# Shaping a minibinder against a DnaB-like helicase domain

The target was a Bacteroides protein containing a DnaB-like helicase N-terminal domain, and the sequence used may represent only one domain of it. Its binding site was mostly helical, with many acidic side chains set among basic and hydrophobic ones.

Target sequence: MDTTNFQITEIEEAVLGALMIEKKAFPLVAQTLSPEMFYHEKEQTLYAVLENMHRNNEPIDILTVKEALQKRGKLDEAGGAYGIVRLSSKVTSSAHIELHAELIKDRYLRRELIVGINSLTSQSEDPTYDIEDILNVRHLLTDRIENECSWT

Starting minibinder, 92 residues: RRPKALLEFMLRFLRKLEFRAEIYDLDELKRLVMRAFRALEAGDDRSVLEALRAILEVLESSPASLSRSFQEARRVLEYFVDRYERRLARAR

Here is the predicted structure of the unmutated complex.
């Protein structure tokens, strides 16, 4: 296991746990996080359901999250009932949730940058790609990442 | 020749959609993306342009969280819409 990925996974689990325990926590991260920013698919699934519940003004707690996942057929995908309880047991407080969300976003943007660089390398080596497309997609990628970093 | 970068973008975009199946208008987005793929396979430039425009329209009307999640997708789609508009303007 990559030590770097292990560290962010613990932070991601702590954030997800806090979002299920502390009703007022979700608004603190809503402007920073999106489901794709989480490293594991089960975390992405869980956050997407939390996001949907928040949008619909559904109360968020361990029981309602489990019920919402069951109704959507996503419980196993999100780690099962045991996984949901385990995440909630990892949380001691939501005191640093905003800082943790920014760390999750930073690691996501770094992963996206690496994926983009690898794609650009492969595309540049393949003459069947139109060079205009390669250059414009590269420019759009860097602009997006800079815009995500432009606030403090 | 077909824009391979568009095909790669659309495949990546589809993979992101599978995690959002219950989010606003996701089934419509999937249908439009599949329409774009079929038009690309057929070499039907007009149908590609129409599908890309429809996808952009759905993304622009989406809830804020969905729009934030796919901001890169919107900008890439805008680039390829412009490219297909230019291609059709030169069409024979």
């Amino acid at each position: 296991m990559d030590t770097t990925n292990f560290q962010i996974t613990e932070i991601e689990e702590a954030v997800l746990g806090a979002l299920m325990i502390e009703k007022k926590a979700f608004p603190l991260v809503a402007q920073t996080l999106s489901p794709e920013m989480f490293y594991h698919e089960k975390e992405q699934t869980l956050y997407a359901v939390l996001e949907n519940m928040h949008r619909n003004n559904e109360p968020i707690d361990i029981l309602t999250v489990k019920e919402a996942l069951q109704k959507r057929g996503k419980l196993d995908e999100a780690g099962g009932a045991y996984g949901i309880v385990r995440l909630s047991s990892k949380v001691t407080s939501s005191a640093h949730i905003e800082l943790h969300a920014e760390l999750i976003k930073d690691r996501y943007l770094r992963r996206e940058l690496i994926v983009g660089i690898n794609s650009l390398t492969s595309q540049s080596e393949d003459p069947t790609y139109d060079i205009e497309d390669i250059l414009n997609v590269r420019h759009l990628l860097t602009d997006r990442i800079e815009n995500e970093c432009s606030w403090t | 020749r077909r824009p391979k970068a568009l095909l790669e973008f659309m495949l990546r975009f589809l993979r992101k959609l599978e995690f959002r199946a219950e989010i606003y208008d996701l089934d419509e987005l999937k249908r439009l993306v599949m329409r774009a793929f079929r038009a690309l396979e057929a070499g039907d430039d007009r149908s590609v342009l129409e599908a890309l425009r429809a996808i952009l329209e759905v993304l622009e009307s989406s809830p804020a969280s969905l729009s934030r999640s796919f901001q890169e997708a919107r900008r890439v789609l805008e680039y390829f819409v412009d490219r297909y508009e230019r291609r059709l303007a030169r069409a024979r």

All structures and outcomes were computed rather than measured, with shifts in binding reflecting how a structure prediction model rated each interface.

The starting binder met the target through helices 1 and 4. On helix 1, K4 and E8 reached the target's T128–Y129 loop, while R12 and R20 paired with target E112 and E36. On helix 4, E72 paired with target R144, and Y79, F80 and R83 gathered around target D133. Each step altered the best design so far, called the parent, and was judged against it.

## Helices 1 and 4 and a neighboring loop

Step 1 made R75Y, and predicted binding held steady against the parent. On binder helix 4, the arginine had only grazed target L140, D143, R144 and N147, whereas tyrosine rested against L140 and R144. An aromatic ring can suit both leucine and the hydrocarbon stem of arginine, but this packing brought no evident advantage and the change was dropped.

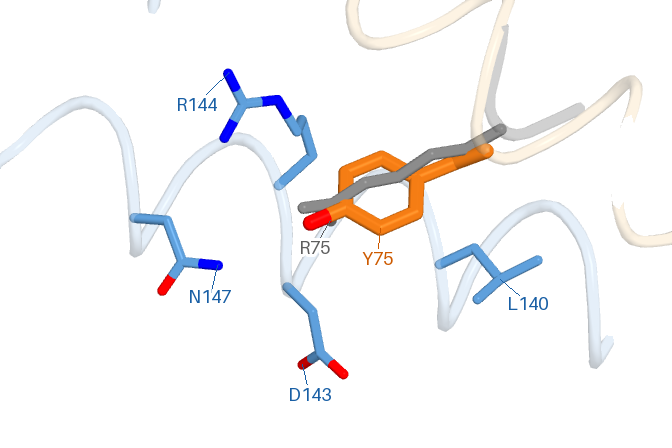
R75Y is shown with the old side chain in gray, the new one in orange, and target L140, D143, R144 and N147 in blue. In every panel, a dashed line is a polar contact in that particular model; the description keeps to bonds found in a majority of the models.

In step 2, the A5S variant was predicted to be a worse binder than the parent. The alanine, early in helix 1, had lightly touched target Y129 and D133. The serine variant could not be placed reliably, so its contacts offered no explanation, though a hydroxyl may fit poorly where a methyl group sat. Alanine stayed.

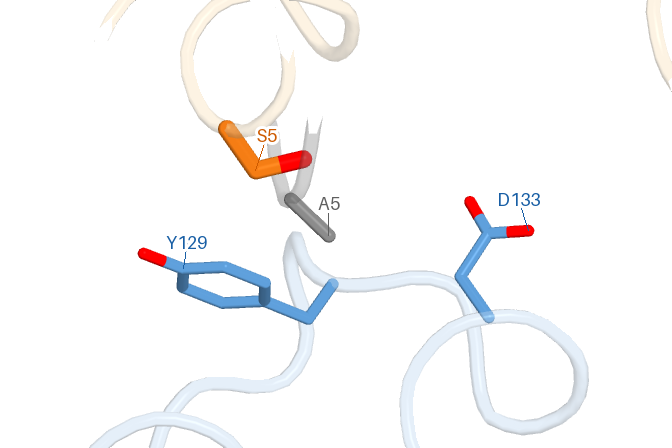
A5S is laid onto the parent's pose beside target Y129 and D133.

Modelled binding after E22D, in step 3, was better than the parent's. The glutamate, late in helix 1, had brushed target R72 and K74, while aspartate brushed only K74. The change kept a negative charge near basic residues on a shorter side chain, but such faint contacts did not explain the gain. E22D was carried forward.

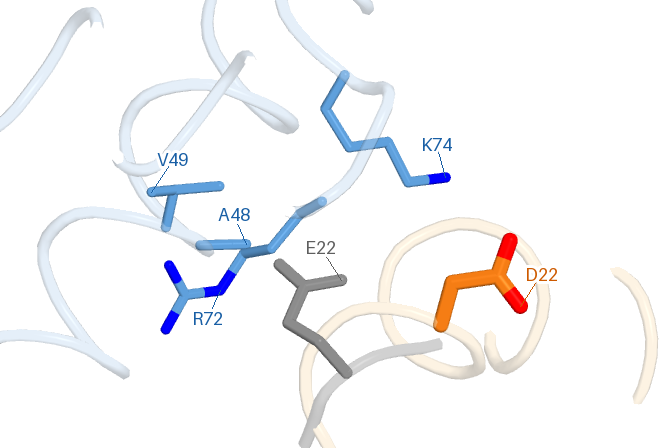
E22D appears with target A48, V49, R72 and K74.

Step 4 introduced K16R, and computed binding stayed level with the parent's. Both side chains reached from helix 1 to form a salt bridge with target E36, suggesting that either positive group would serve. Binder I23 also gained packing against target R72, but lysine was retained.

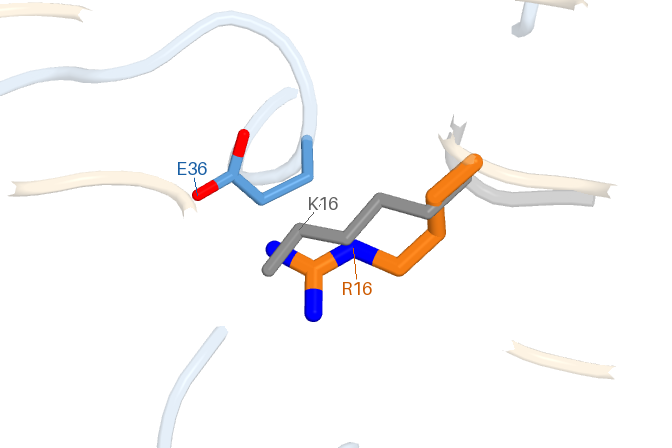
K16R is shown beside target E36.

The S67L variant of step 5 was expected to bind about as well as the parent. Serine in this binder loop had no lasting partner, and leucine only skimmed target E51 and R55, charged residues that offer little hydrophobic shelter. Binder S69 gained a hydrogen bond to target E36, but the parent stood.

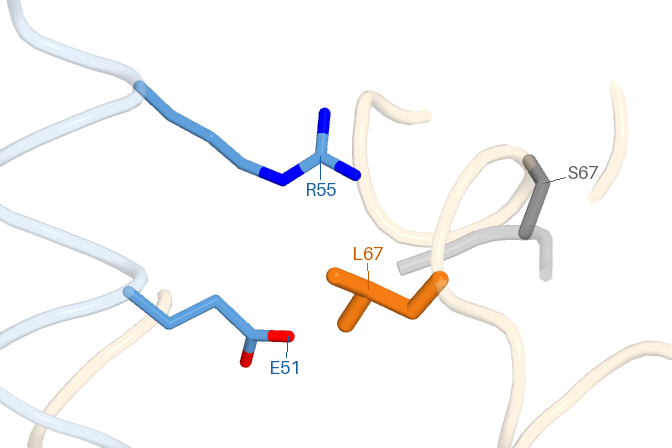
S67L appears with target E51 and R55.

## The N-terminus and helices 1, 2 and 4

In step 6, predicted binding after P3E/R15K was worse than the parent's. Binder P3, in the opening loop, had lain just within reach of target D133, and R15 on helix 1 had formed a salt bridge with target E41. No dependable pose emerged for the variant. An acid near D133, the loss of proline's rigidity or lysine's shorter reach could each have contributed. Neither change was kept.

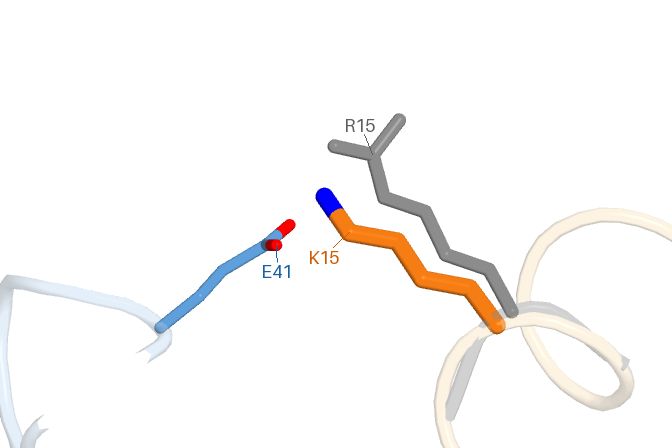
R15K is shown with target E41.

Step 7 combined R1S/F37R, and modelled binding improved greatly over the parent. Neither position 1, at the binder's tip, nor position 37, on helix 2, held a steady target contact before or after. The pose shifted, however. Binder K4 and A5 gained backbone hydrogen bonds to target D133, and A5 also packed against it. Binder K4 lost its salt bridge with target D126, while binder E72 and R75 lost packing on target L141 and L140, respectively.

The first turn of a helix exposes backbone NH groups that welcome a carboxylate, so the new arrangement at target D133 plausibly helped. Neither change could be credited alone, and both were carried forward.

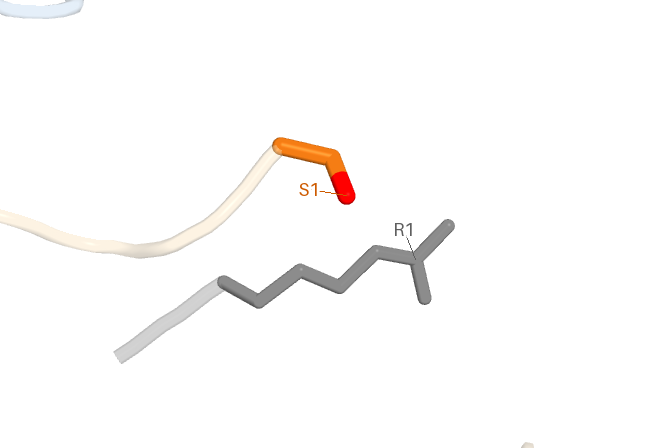
R1S is shown with the old binder laid onto the new pose and no target residue near enough to draw.

The E72K variant, in step 8, was computed to be about as good a binder as the parent. On helix 4, glutamate had packed against target R144 and E148. Lysine kept the E148 contact and hydrogen-bonded to the backbone of target N147. This patch carries both charges, which may explain why it tolerated the reversal. Glutamate remained.

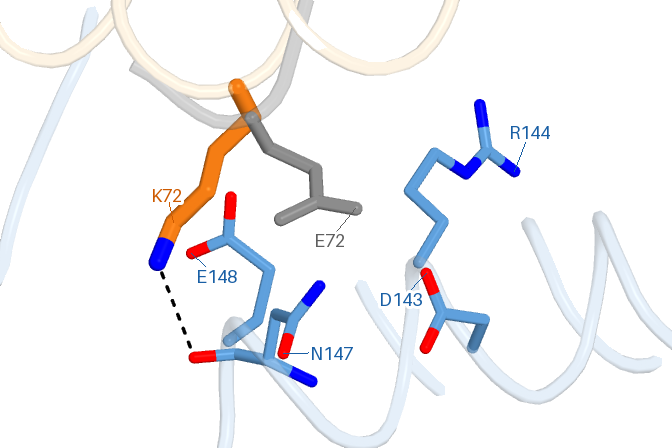
E72K appears among target D143, R144, N147 and E148.

In step 9, expected binding after R87F was better than the parent's. The arginine on helix 4 had no stable contact, and phenylalanine only grazed target E132, D133 and N136. Elsewhere, binder R68 gained a salt bridge with target E148 and binder V76 packed against target L140, although binder R20 approached the like-charged target R144 and binder R12 lost its bridge to target E112. The benefit may therefore have come from a resettling of helix 4 more than from the ring's own contacts. R87F joined the parent.

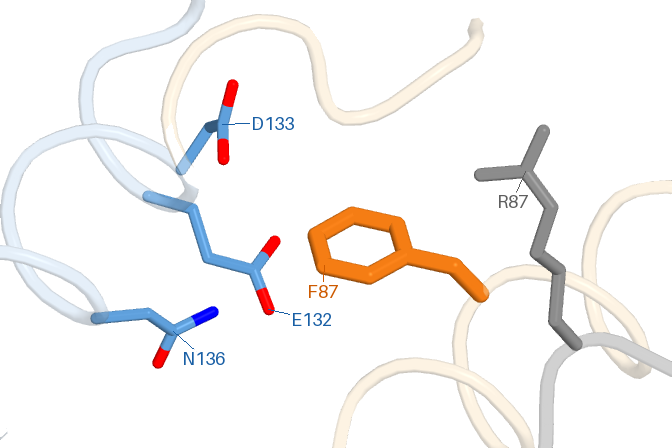
R87F is shown near target E132, D133 and N136, with the old binder laid onto the new pose.

## The ends of helix 1 and their surroundings

Step 10 made D25Q, and predicted binding deteriorated relative to the parent. In the loop after helix 1, aspartate had both packed against target R72 and formed a salt bridge with it. Neutral glutamine kept only the packing. Other contacts moved too, including a loss of binder V76 from target L140, so charge need not have been the whole cause. The change was discarded.

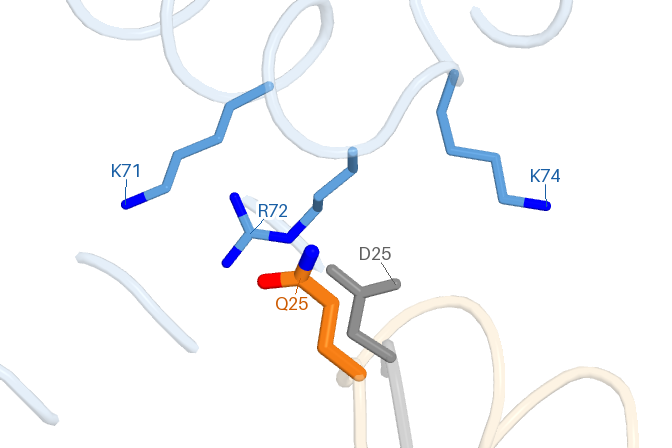
D25Q appears with target K71, R72 and K74.

In step 11, the A5G/S67N variant was modelled as a far worse binder than the parent. Binder A5 had packed against target Y129 and D133 and made a backbone hydrogen bond to D133. Glycine merely brushed Y129, and binder K4 and L6 also lost their backbone bonds to D133. In the binder loop, N67 gave up serine's faint contact with target E51. New salt bridges from helix 4 did not compensate. Glycine lacks a methyl group and tends to loosen helices, making it the likelier culprit, though it was not tested alone. Both changes were dropped.

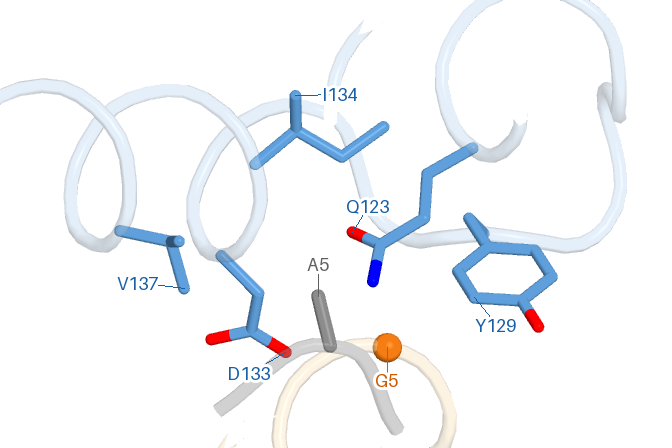
A5G is shown among target Q123, Y129, D133, I134 and V137.

Computed binding after E8D/R75K, in step 12, was worse than the parent's. On helix 1, aspartate preserved glutamate's hydrogen bond and packing with target Y129 and added a bond to target Q123. On helix 4, R75 had by now formed a salt bridge with target D143 and lay against target N147, but lysine held neither contact. That loss may have mattered in this pose, although tyrosine had been tolerated in the earlier one and the two changes could not be separated. The parent was retained.

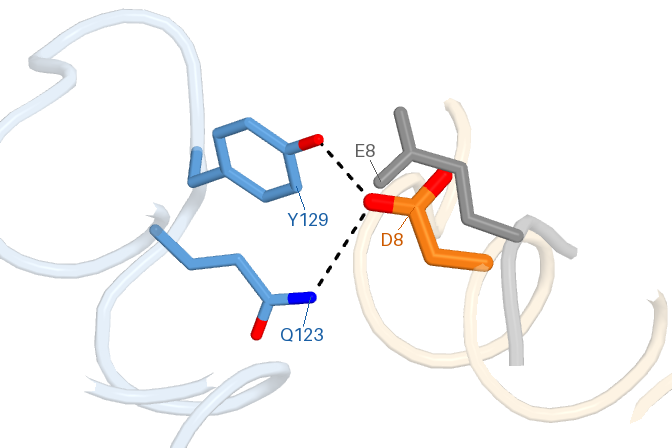
E8D appears beside target Q123 and Y129.

Step 13 introduced R20H, and expected binding fell below the parent's. Histidine on helix 1 kept the packing against target E36, removed arginine's like-charge approach to target R144 and hydrogen-bonded to target Q44. These local effects looked favorable, but binder E72 lost its salt bridge to R144. Since E72K had been tolerated on an earlier parent, that loss was an uncertain explanation. Arginine stayed.

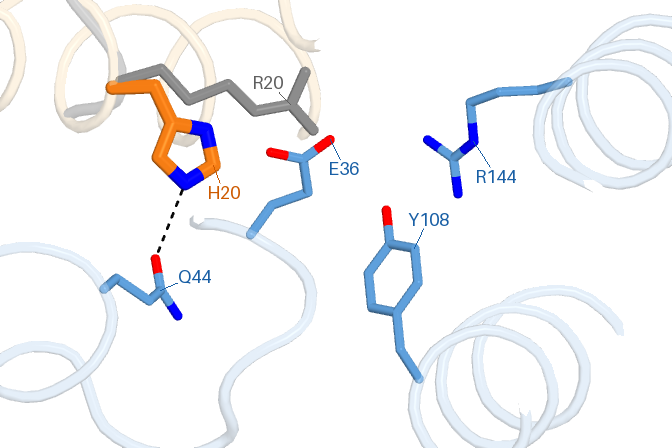
R20H is shown with target E36, Q44, Y108 and R144.

The K4E variant of step 14 was predicted to bind far worse than the parent. At the start of helix 1, lysine had hydrogen-bonded to target T128, packed against Y129 and made a backbone bond to D133. Glutamate scarcely reached D133, and binder A5 and L6 lost their backbone bonds to it as well. Repulsion between the two carboxylates probably unseated the helix tip. The change was not kept.

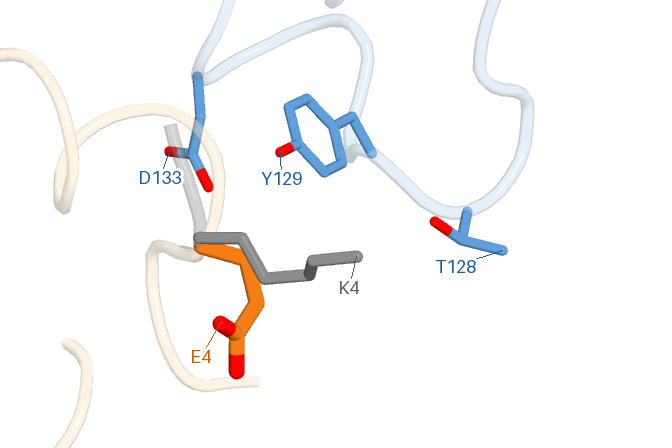
K4E appears beside target T128, Y129 and D133.

In step 15, modelled binding after D25E was worse than the parent's. The longer loop residue kept both the packing and the salt bridge with target R72. However, binder D22 lost its backbone hydrogen bond with target K74, and binder R68 and R75 lost their bridges to target E148 and D143. Together with D25Q, this suggested that aspartate's short reach mattered and that charge alone was insufficient. Aspartate was retained.

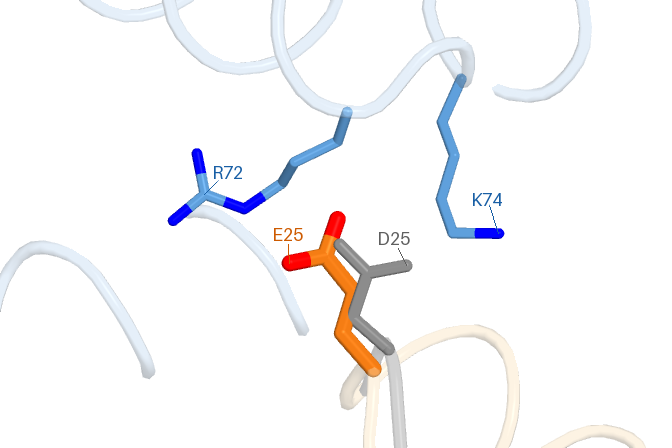
D25E is shown with target R72 and K74.

## The interface as a whole

The best design carried R1S/E22D/F37R/R87F. It was predicted to bind far better than the starting design, and its interface was modelled with confidence.

Final sequence: SRPKALLEFMLRFLRKLEFRADIYDLDELKRLVMRARRALEAGDDRSVLEALRAILEVLESSPASLSRSFQEARRVLEYFVDRYERFLARAR

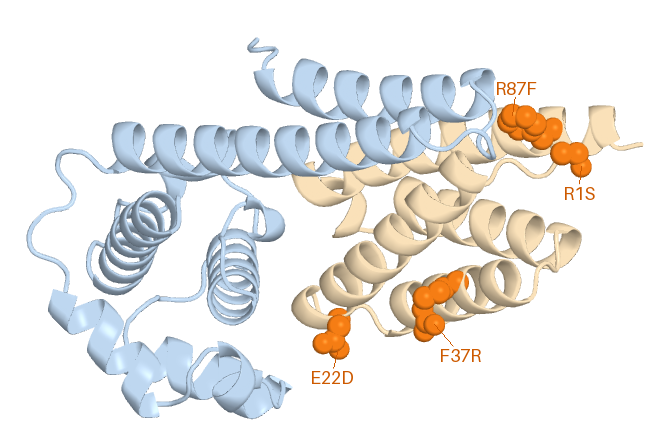
The final complex is shown with the target in pale blue, the binder in pale orange and the side chains that differ from the start as orange spheres.

The predictions favored a binder that seated the start of helix 1 on target D133, through backbone hydrogen bonds from binder positions 4 to 6. Lysine at 4 and alanine at 5 suited this arrangement and, with glutamate at 8, engaged target Y129. Farther along, they favored arginine at binder position 20, against target E36, and short aspartates at 22 and 25, facing target K74 and R72.

Binder F9, V76 and Y79 covered the surface around target L140, while binder F19, I23 and Y24 packed along the stretch from target E41 to E51, though none of these positions was varied. On helix 4, binder R68, E72 and R75 paired with target E148, R144 and D143, and phenylalanine was preferred to arginine at 87. Binder positions 16, 67, 72 and 75 each tolerated a substitution without predicted gain.

The predictions argued against an acid at binder position 4, serine and probably glycine at 5, histidine at 20, and glutamine or glutamate at 25. Above all, they favored leaving the helix tip undisturbed, since both of the largest predicted losses came with broken backbone bonds to target D133.